# Design review: a minibinder for a hemerythrin-like protein

The target is a hemerythrin-like domain-containing protein from unclassified Chloroflexota, possibly a single domain of it. The binder has 73 residues. Every structure and binding outcome here is computed, and none comes from measurement.

Target sequence: MADNLALINRVIEEHHNIRGNLKLVGDSVSDLEALFSLQKSRPDLILSSPEALSEKQNKLQQTLNYLDEGLKNHFGFEEKLLPPLFGEFLIKALILDHRAIKKQIDAVKSLVSDTKLEGLSQKELLSRKSQIQQKVENILQLVEDHAAREETILKMLKRALEEKS

Starting design: SLDELVDRVLARHAPNLSPRTREIYRLALRAFFEYYGVDPLLDGRPSTLSEAERRRIWREGKREIEEAERRAA

A model of the two together, with the target as the first chain:
């Protein structure tokens, strides 16, 4: 029978790794936002070149892929090993969150992948930047809130296990 | 009901906690299940709450939990 305290500690450790990936995504979208801001205020500079925008977009895609892969592995681990520890109602809640997050990250990945930033007017670029920034920030907050909710439950379970012995 | 769900989960997982600790985790479980809603957890029916409404519920619940933890410290 698996050691439930060890399982709880491993979930918390995996959340730490996921938060690392959230930071990488956040940094990537911040870099893209900074480039848009410079392009707006200094249109005479070459900072808004197609190569510069493409580089920042590619980095954002890369970090979103890392986050997506990390989440899929983590969710698969939890859904396999947590049901005996969590019981019916807590595991149902977890699965609802996992489904919502997977749907949202797929949508953000598609948005970033399908958005062309080259050959656009200033108005079109502003609109696309706003779309991307909003969707990325939403998924980062959704994942962080999920981790926090889960950690609240894990703290309760850990406390109860420690007091049982 | 929400309170019944919370009580069932507490009885299963934390029957031996002190009254003070139990009340903190009752608040935590209430906020947790209020976020998802009773209907999706019991019957599998979709929630009628928007994502914004659910985020607000969790923020308020988290604030209550933190306040209760401060009072117990």
């Amino acid at each position: 029978m698996a050691d439930n305290l060890a399982l709880i500690n491993r979930v918390i450790e995996e959340h730490h790794n996921i938060r690392g990936n959230l930071k990488l995504v956040g940094d990537s979208v911040s870099d893209l936002e900074a480039l848009f801001s410079l392009q707006k205020s200094r249109p005479d500079l070459i900072l808004s070149s197609p190569e510069a925008l493409s580089e920042k977009q590619n980095k954002l895609q890369q970090t979103l892929n890392y986050l997506d892969e990390g989440l899929k592995n983590h969710f698969g681990f939890e859904e396999k090993l947590l049901p005996p520890l969590f019981g019916e109602f807590l595991i149902k809640a977890l699965i609802l969150d996992h489904r919502a997050i997977k749907k949202q990250i797929d949508a953000v990945k598609s948005l970033v992948s399908d958005t062309k930033l080259e050959g656009l007017s200033q108005k079109e670029l502003l609109s696309r930047k706003s779309q991307i920034q909003q969707k990325v920030e939403n998924i980062l907050q959704l994942v962080e809130d999920h981790a926090a909710r889960e950690e609240t439950i894990l703290k309760m379970l850990k406390r109860a296990l420690e007091e049982k012995s | 009901s929400l309170d019944e769900l919370v009580d069932r989960v507490l009885a299963r997982h934390a029957p031996n906690l002190s009254p003070r600790t139990r009340e903190i985790y009752r608040l935590a479980l209430r906020a947790f299940f209020e976020y998802y809603g009773v209907d999706p957890l019991l019957d599998g029916r979709p929630s009628t709450l928007s994502e914004a409404e659910r985020r607000r519920i969790w923020r308020e619940g988290k604030r209550e939990i933190e306040e209760a933890e401060r009072r117990a410290a």

Below, residues numbered up to 73 are the binder's, and higher numbers are the target's.

The starting design lies across a mostly helical surface. Its first helix rests on Phe86, Phe89 and Leu90, and the following loop reaches Arg159, Ala160 and Glu163. Helix 2 runs past Met156 and Ile153 toward Asp97 and Arg149. Helix 3 meets Lys92 and Ala93, while helix 4 touches Thr152 and Lys155. Each trial modifies the current lead, initially this design.

## Trial 1: E51K/E69L

With E51K/E69L, the design is predicted to bind far worse. In helix 4, Glu51 only grazes Leu142, while Glu69 forms a salt bridge with Lys155 that leucine cannot make. Losing two acids may also disfavor this lysine- and arginine-rich surface, but the variant has no reliable pose to inspect.

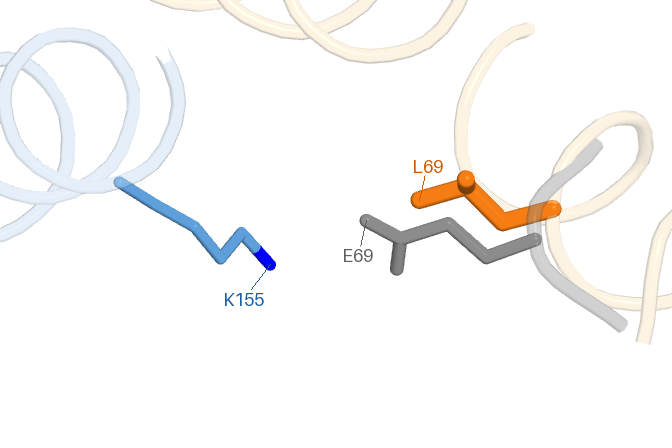
E69L near target Lys155, laid onto the earlier design's pose, with the old side chain gray, the new one orange and target residues blue. These views use one predicted model apiece and draw its polar contacts as dashes; the text goes by what most predictions agree on, which may be fewer bonds.

## Trial 2: Y25M/P40Y

Y25M/P40Y is predicted to bind better and becomes the current lead. In helix 3, Pro40 hardly reaches Leu96, whereas tyrosine lies against Leu96 and Lys92 and hydrogen-bonds to the Lys92 backbone. In helix 2, Met25 gives up Tyr25's packing on Lys155, Met156 and Arg159, making only light contacts. The added ring is the more visible explanation, though neither change is isolated.

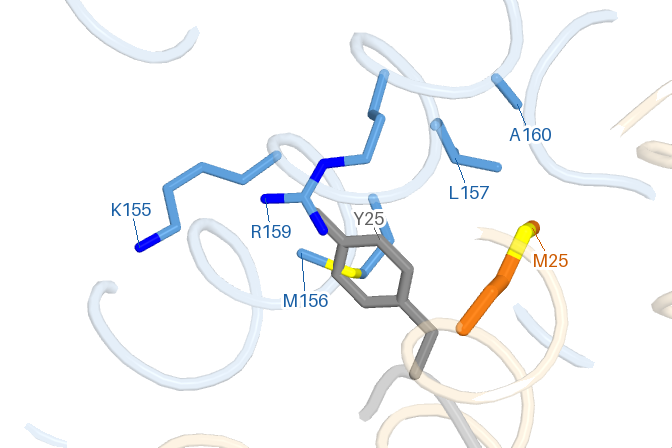
Y25M beside target Lys155, Met156 and Arg159.

## Trial 3: A28M/L41I

A28M/L41I leaves predicted binding about the same, so the lead stands. Met28 in helix 2 packs against Thr152, Ile153 and Met156, which alanine only brushes. Ile41 in helix 3 preserves leucine's contacts with Phe89 and Ala93 and its backbone hydrogen bond to Lys92. Lost packing at Phe32 and Leu42 may offset the gains.

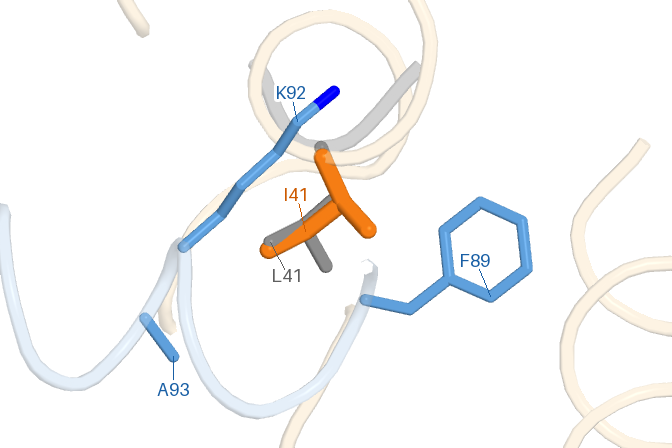
L41I with target Phe89, Lys92 and Ala93.

## Trial 4: T21S/L29A

The T21S/L29A variant is predicted to bind worse and is dropped. Both changes shrink helix 2 side chains. Ser21 still hydrogen-bonds to Glu163 but loses threonine's packing on it and on Arg159. Ala29 loses leucine's slight contact with Leu90 and Ile153. Reduced nonpolar coverage is a plausible cost.

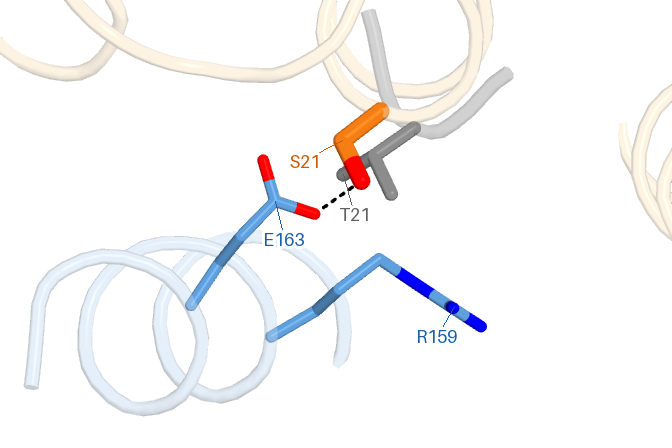
T21S near target Arg159 and Glu163.

## Trial 5: F32H/L41I

Predicted binding is worse with F32H/L41I, and the lead stays. Phe32 in helix 2 spans Leu90, Ala93, Arg149 and Ile153, while histidine retains only Ile153. Ile41 keeps leucine's contacts and appeared in a neutral pair earlier, so suspicion falls on placing a polar ring in this largely hydrophobic patch.

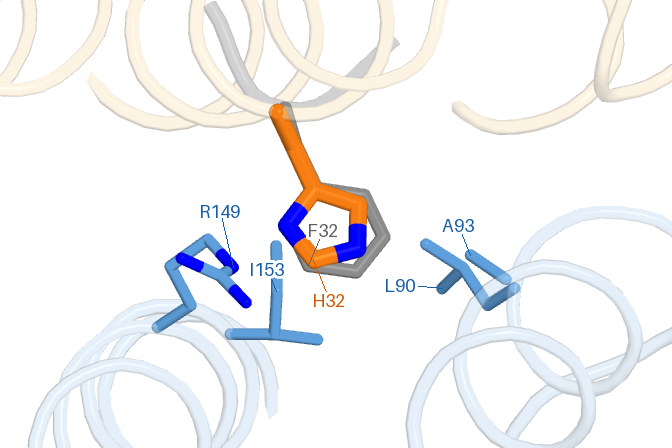
F32H among target Leu90, Ala93, Arg149 and Ile153.

## Trial 6: F32L/F33L

F32L/F33L is predicted to bind about as well as the lead, which is retained. Leu32 leaves Leu90 and Ala93 but holds Arg149 and Ile153 and adds Thr152. Leu33 merely skims Leu90, where phenylalanine covers both it and Phe89. Hydrophobic character may matter more here than aromaticity.

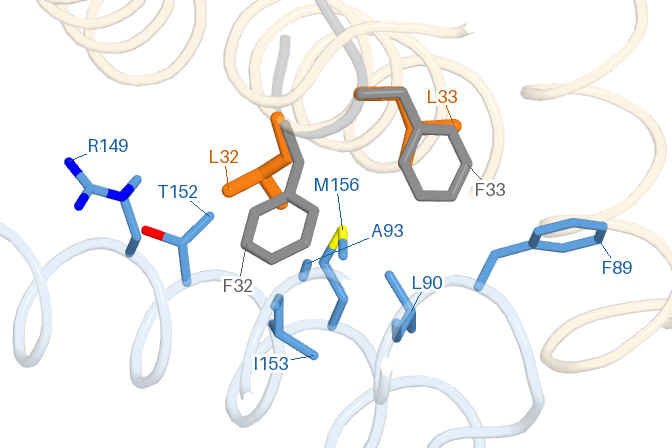
F32L and F33L with target Phe89, Leu90, Arg149 and Ile153.

## Trial 7: N16Y/Y40W

N16Y/Y40W is predicted to bind worse and is set aside. In the loop, Asn16 scarcely meets Glu163, while tyrosine gains packing on Ala160 and Lys164. Trp40 keeps Leu96 but no longer packs on Lys92, and now hydrogen-bonds to it through its own backbone. The bulkier ring may fit less well.

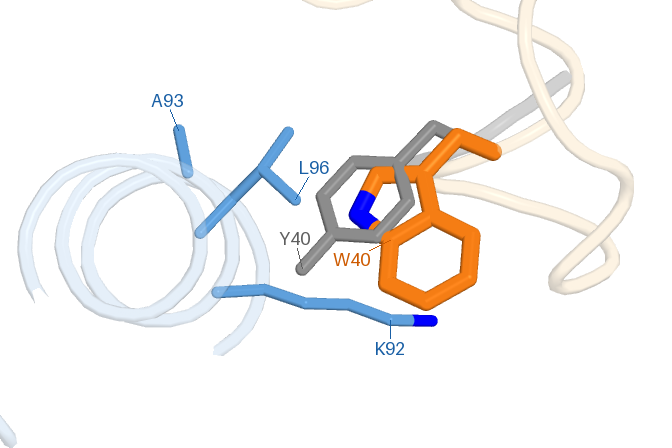
Y40W beside target Lys92, Ala93 and Leu96.

## Trial 8: R12Y/Y35R

R12Y/Y35R is predicted to bind far worse and is not kept. Tyr12 in helix 1 reproduces arginine's hydrogen bond to the Pro84 backbone and its contact with Gly87. In helix 2, Tyr35 hydrogen-bonds to Arg149; its replacement forms a salt bridge with Asp97 but puts positive charge beside Arg149. Tyr36 also loses its bond to Arg149, so disruption around that arginine seems the likelier cause.

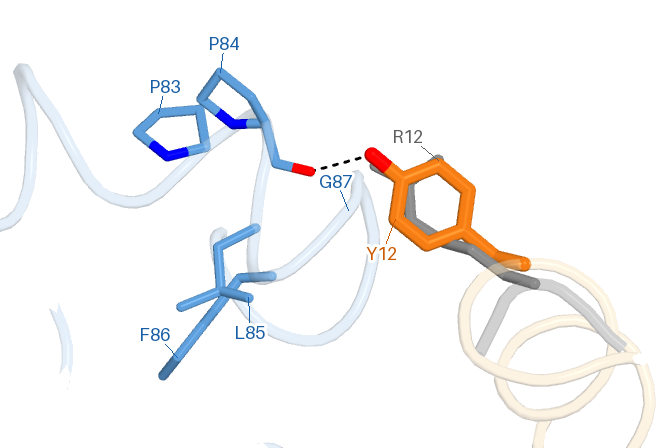
R12Y near target Pro84 and Gly87.

## Trial 9: M25I/Y36F

Changing to M25I/Y36F worsens predicted binding, leaving the lead in place. Ile25 packs more firmly on Met156 than methionine does, although Ile24 loses that contact. Phe36 in helix 2 still covers Ala93, Leu96 and Asp97, but lacks the hydroxyl that bonds to Asp97 and Arg149. Those missing bonds probably contribute.

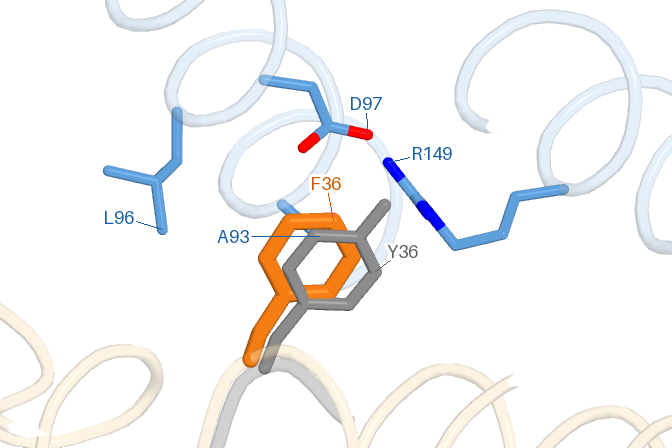
Y36F with target Ala93, Leu96, Asp97 and Arg149.

## Trial 10: Y40F/R55L

Y40F/R55L makes little difference to predicted binding and is not adopted. Phe40 keeps tyrosine's packing on Lys92 and Leu96 without the hydrogen bond. Leu55 in helix 4 gives up arginine's salt bridge with Asp145. Neither polar interaction appears essential.

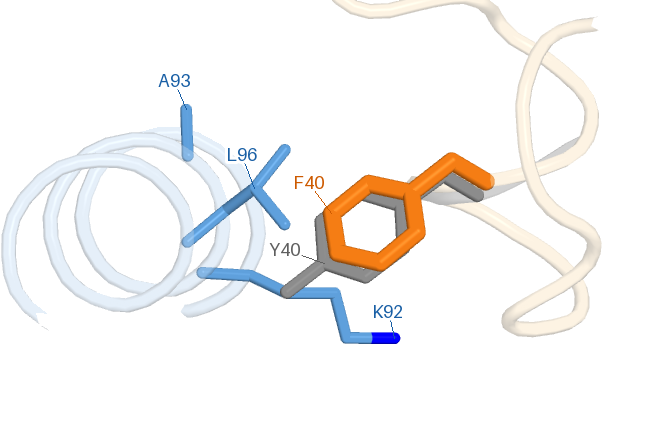
Y40F beside target Lys92 and Leu96.

## Trial 11: T21D/F33Y

The T21D/F33Y pair is predicted to bind far worse, so the lead holds. Asp21 gains a salt bridge with Arg159, but trades threonine's hydrogen bond to Glu163 for a close approach of like charges. Tyr33 loses Phe89 and brings a hydroxyl to the hydrophobic patch at Leu90. Either mismatch could be costly.

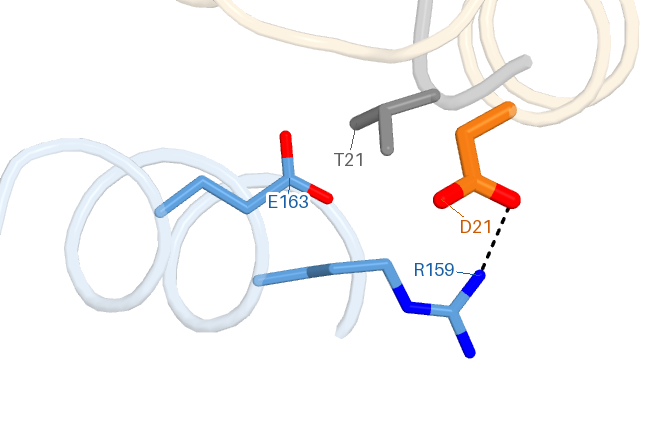
T21D near target Arg159 and Glu163.

## Trial 12: Y35W/Y36F

For Y35W/Y36F, predicted binding is far worse, and the variant is discarded. Both new rings preserve the tyrosines' packing, but the hydrogen bonds to Arg149 and Asp97 vanish. The drop exceeds that of M25I/Y36F, suggesting that Tyr35 makes its own contribution.

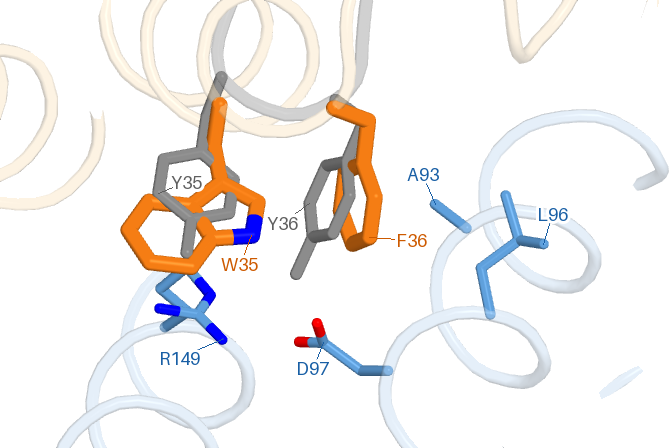
Y35W and Y36F with target Leu96, Asp97 and Arg149.

## Trial 13: L17F/Y40A

L17F/Y40A is predicted to bind worse and does not replace the lead. In the loop, Phe17 retains Ala160 but loses leucine's contact with Glu163, and Ser18 loses its backbone bond there. Ala40 makes no lasting target contact. Since phenylalanine is tolerated at position 40, the ring's coverage of Lys92 and Leu96 may be what is missed.

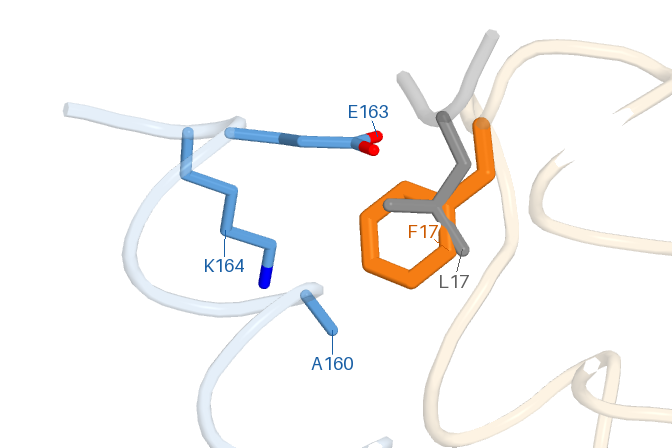
L17F near target Ala160, Glu163 and Lys164.

## Trial 14: N16H/T21H

N16H/T21H is predicted to bind far better and becomes the current lead. His16 packs on Lys164, where asparagine only grazed Glu163. His21 retains threonine's packing on Arg159 and Glu163 and the hydrogen bond to Glu163. Nearby, Leu17 gains Arg159 and Met25 settles against Met156. Histidine offers a flat ring and hydrogen bonding without a negative charge, which may suit this mixed-charge surface. The modest contact differences do not fully explain so large a gain.

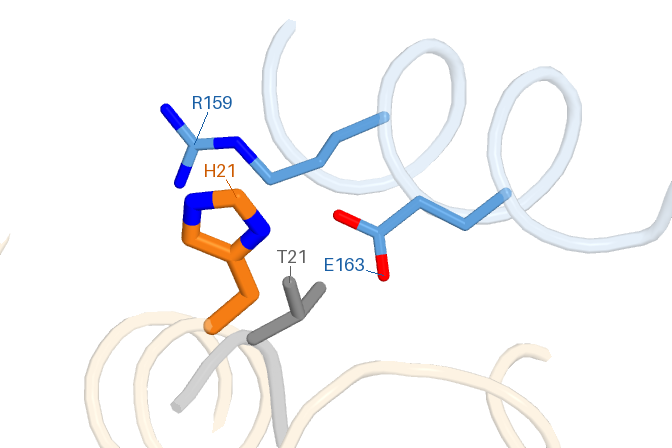
T21H beside target Arg159 and Glu163.

## Trial 15: L5W/Y35Q

With L5W/Y35Q, predicted binding is far worse, and the lead is unchanged. Leu5 in helix 1 rests on Phe89, where tryptophan may be too bulky. Glutamine removes the Tyr35 ring that lies against Arg149. No dependable pose emerges, so both explanations are tentative.

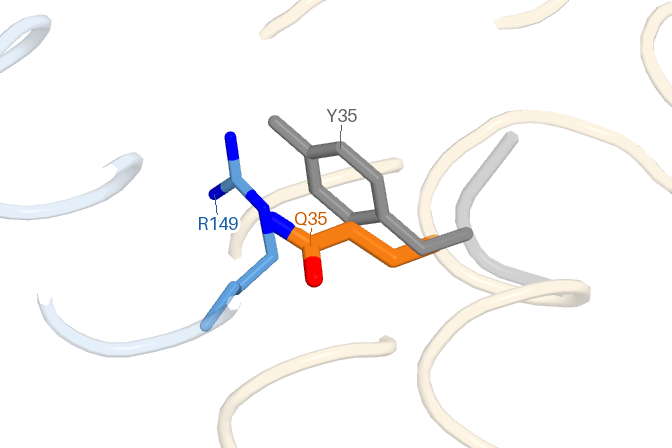
Y35Q near target Arg149, laid onto the earlier design's pose.

## Trial 16: S18N/L42W

S18N/L42W is predicted to bind much like the lead and is not carried forward. Asn18 in the loop keeps serine's backbone hydrogen bond to Glu163 and adds a side-chain bond. Trp42 in helix 3 packs on Phe89, as leucine does. The extra bond and bulk bring no evident benefit.

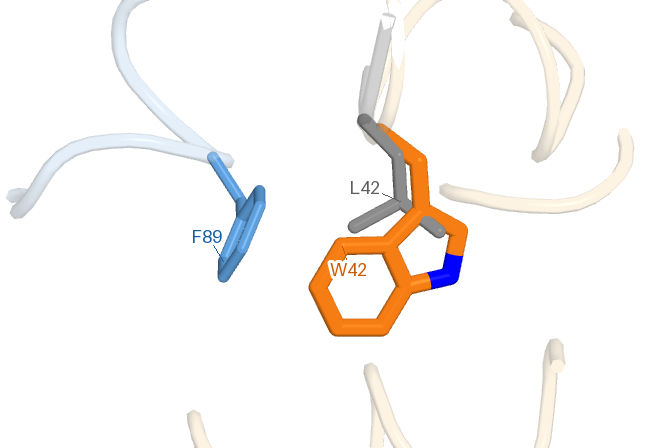
L42W beside target Phe89.

## Trial 17: H13Y/L17R

H13Y/L17R is predicted to bind worse and is dropped. Tyr13 in helix 1 keeps histidine's bonds to the Leu85 and Phe86 backbone and its Leu157 contact, but stops packing on Phe86. Arg17 bonds to the Ala160 backbone while losing leucine's packing on Arg159 and Glu163. Ser18 also loses its bond to Glu163, suggesting a less well-seated loop.

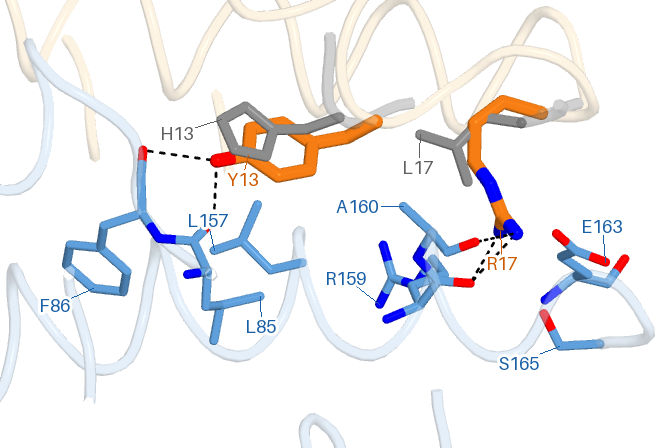
H13Y and L17R with target Leu85, Phe86, Leu157, Arg159, Ala160 and Glu163.

## Trial 18: L17M/R54Q

Predicted binding is essentially unchanged by L17M/R54Q, and the lead remains. Met17 keeps Arg159 and Ala160 but loses Glu163, so a flexible hydrophobic chain seems an adequate substitute for leucine. Position 54 in helix 4 makes no stable target contact with either side chain.

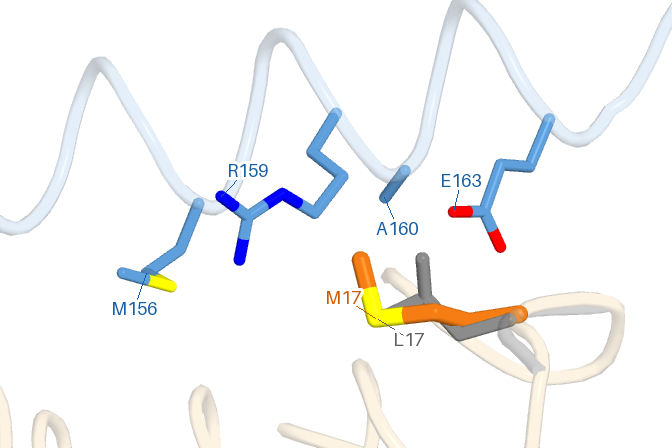
L17M near target Arg159, Ala160 and Glu163.

## The resulting design

The best design carries N16H/T21H/Y25M/P40Y. It has a confidently modelled interface and is predicted to bind far better than the start.

Final sequence: SLDELVDRVLARHAPHLSPRHREIMRLALRAFFEYYGVDYLLDGRPSTLSEAERRRIWREGKREIEEAERRAA

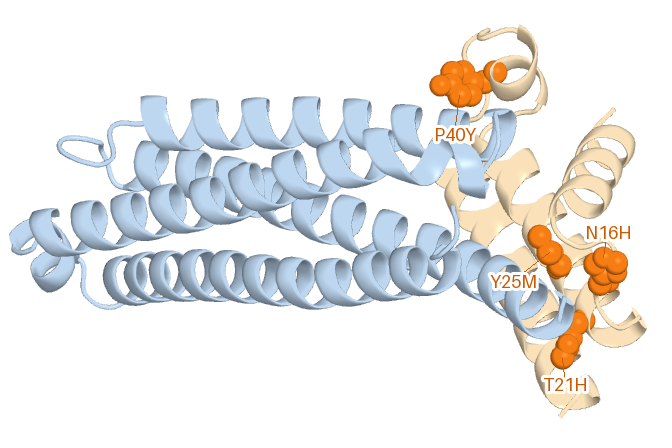
The final complex, with the target pale blue, the binder pale orange and the changed side chains as orange spheres.

## What this target wants

Because changes come in pairs, individual preferences are inferences. The predictions favor a hydrophobic center, with Phe or Leu at binder positions 32 and 33 facing Leu90 and Ile153, and Leu or Ile at 41 against Phe89 and Ala93. Beside it, they favor Tyr35 and Tyr36, whose rings pack and whose hydroxyls engage Arg149 and Asp97. Every variant replacing either tyrosine is predicted to bind worse. Position 40 suits Tyr or Phe across Lys92 and Leu96.

At the other end, the predictions favor His16 and His21 together along Arg159, Glu163 and Lys164, with Leu or Met at 17. Leu5, His13, Met25 and the salt-bridging Glu69 are worth retaining, on less direct evidence.

They disfavor polar groups in the hydrophobic center, positive charge at 35 beside Arg149, negative charge at 21 beside Glu163, and trimming side chains that cover the target. A new salt bridge is a poor bargain in these models when it also places like charges together.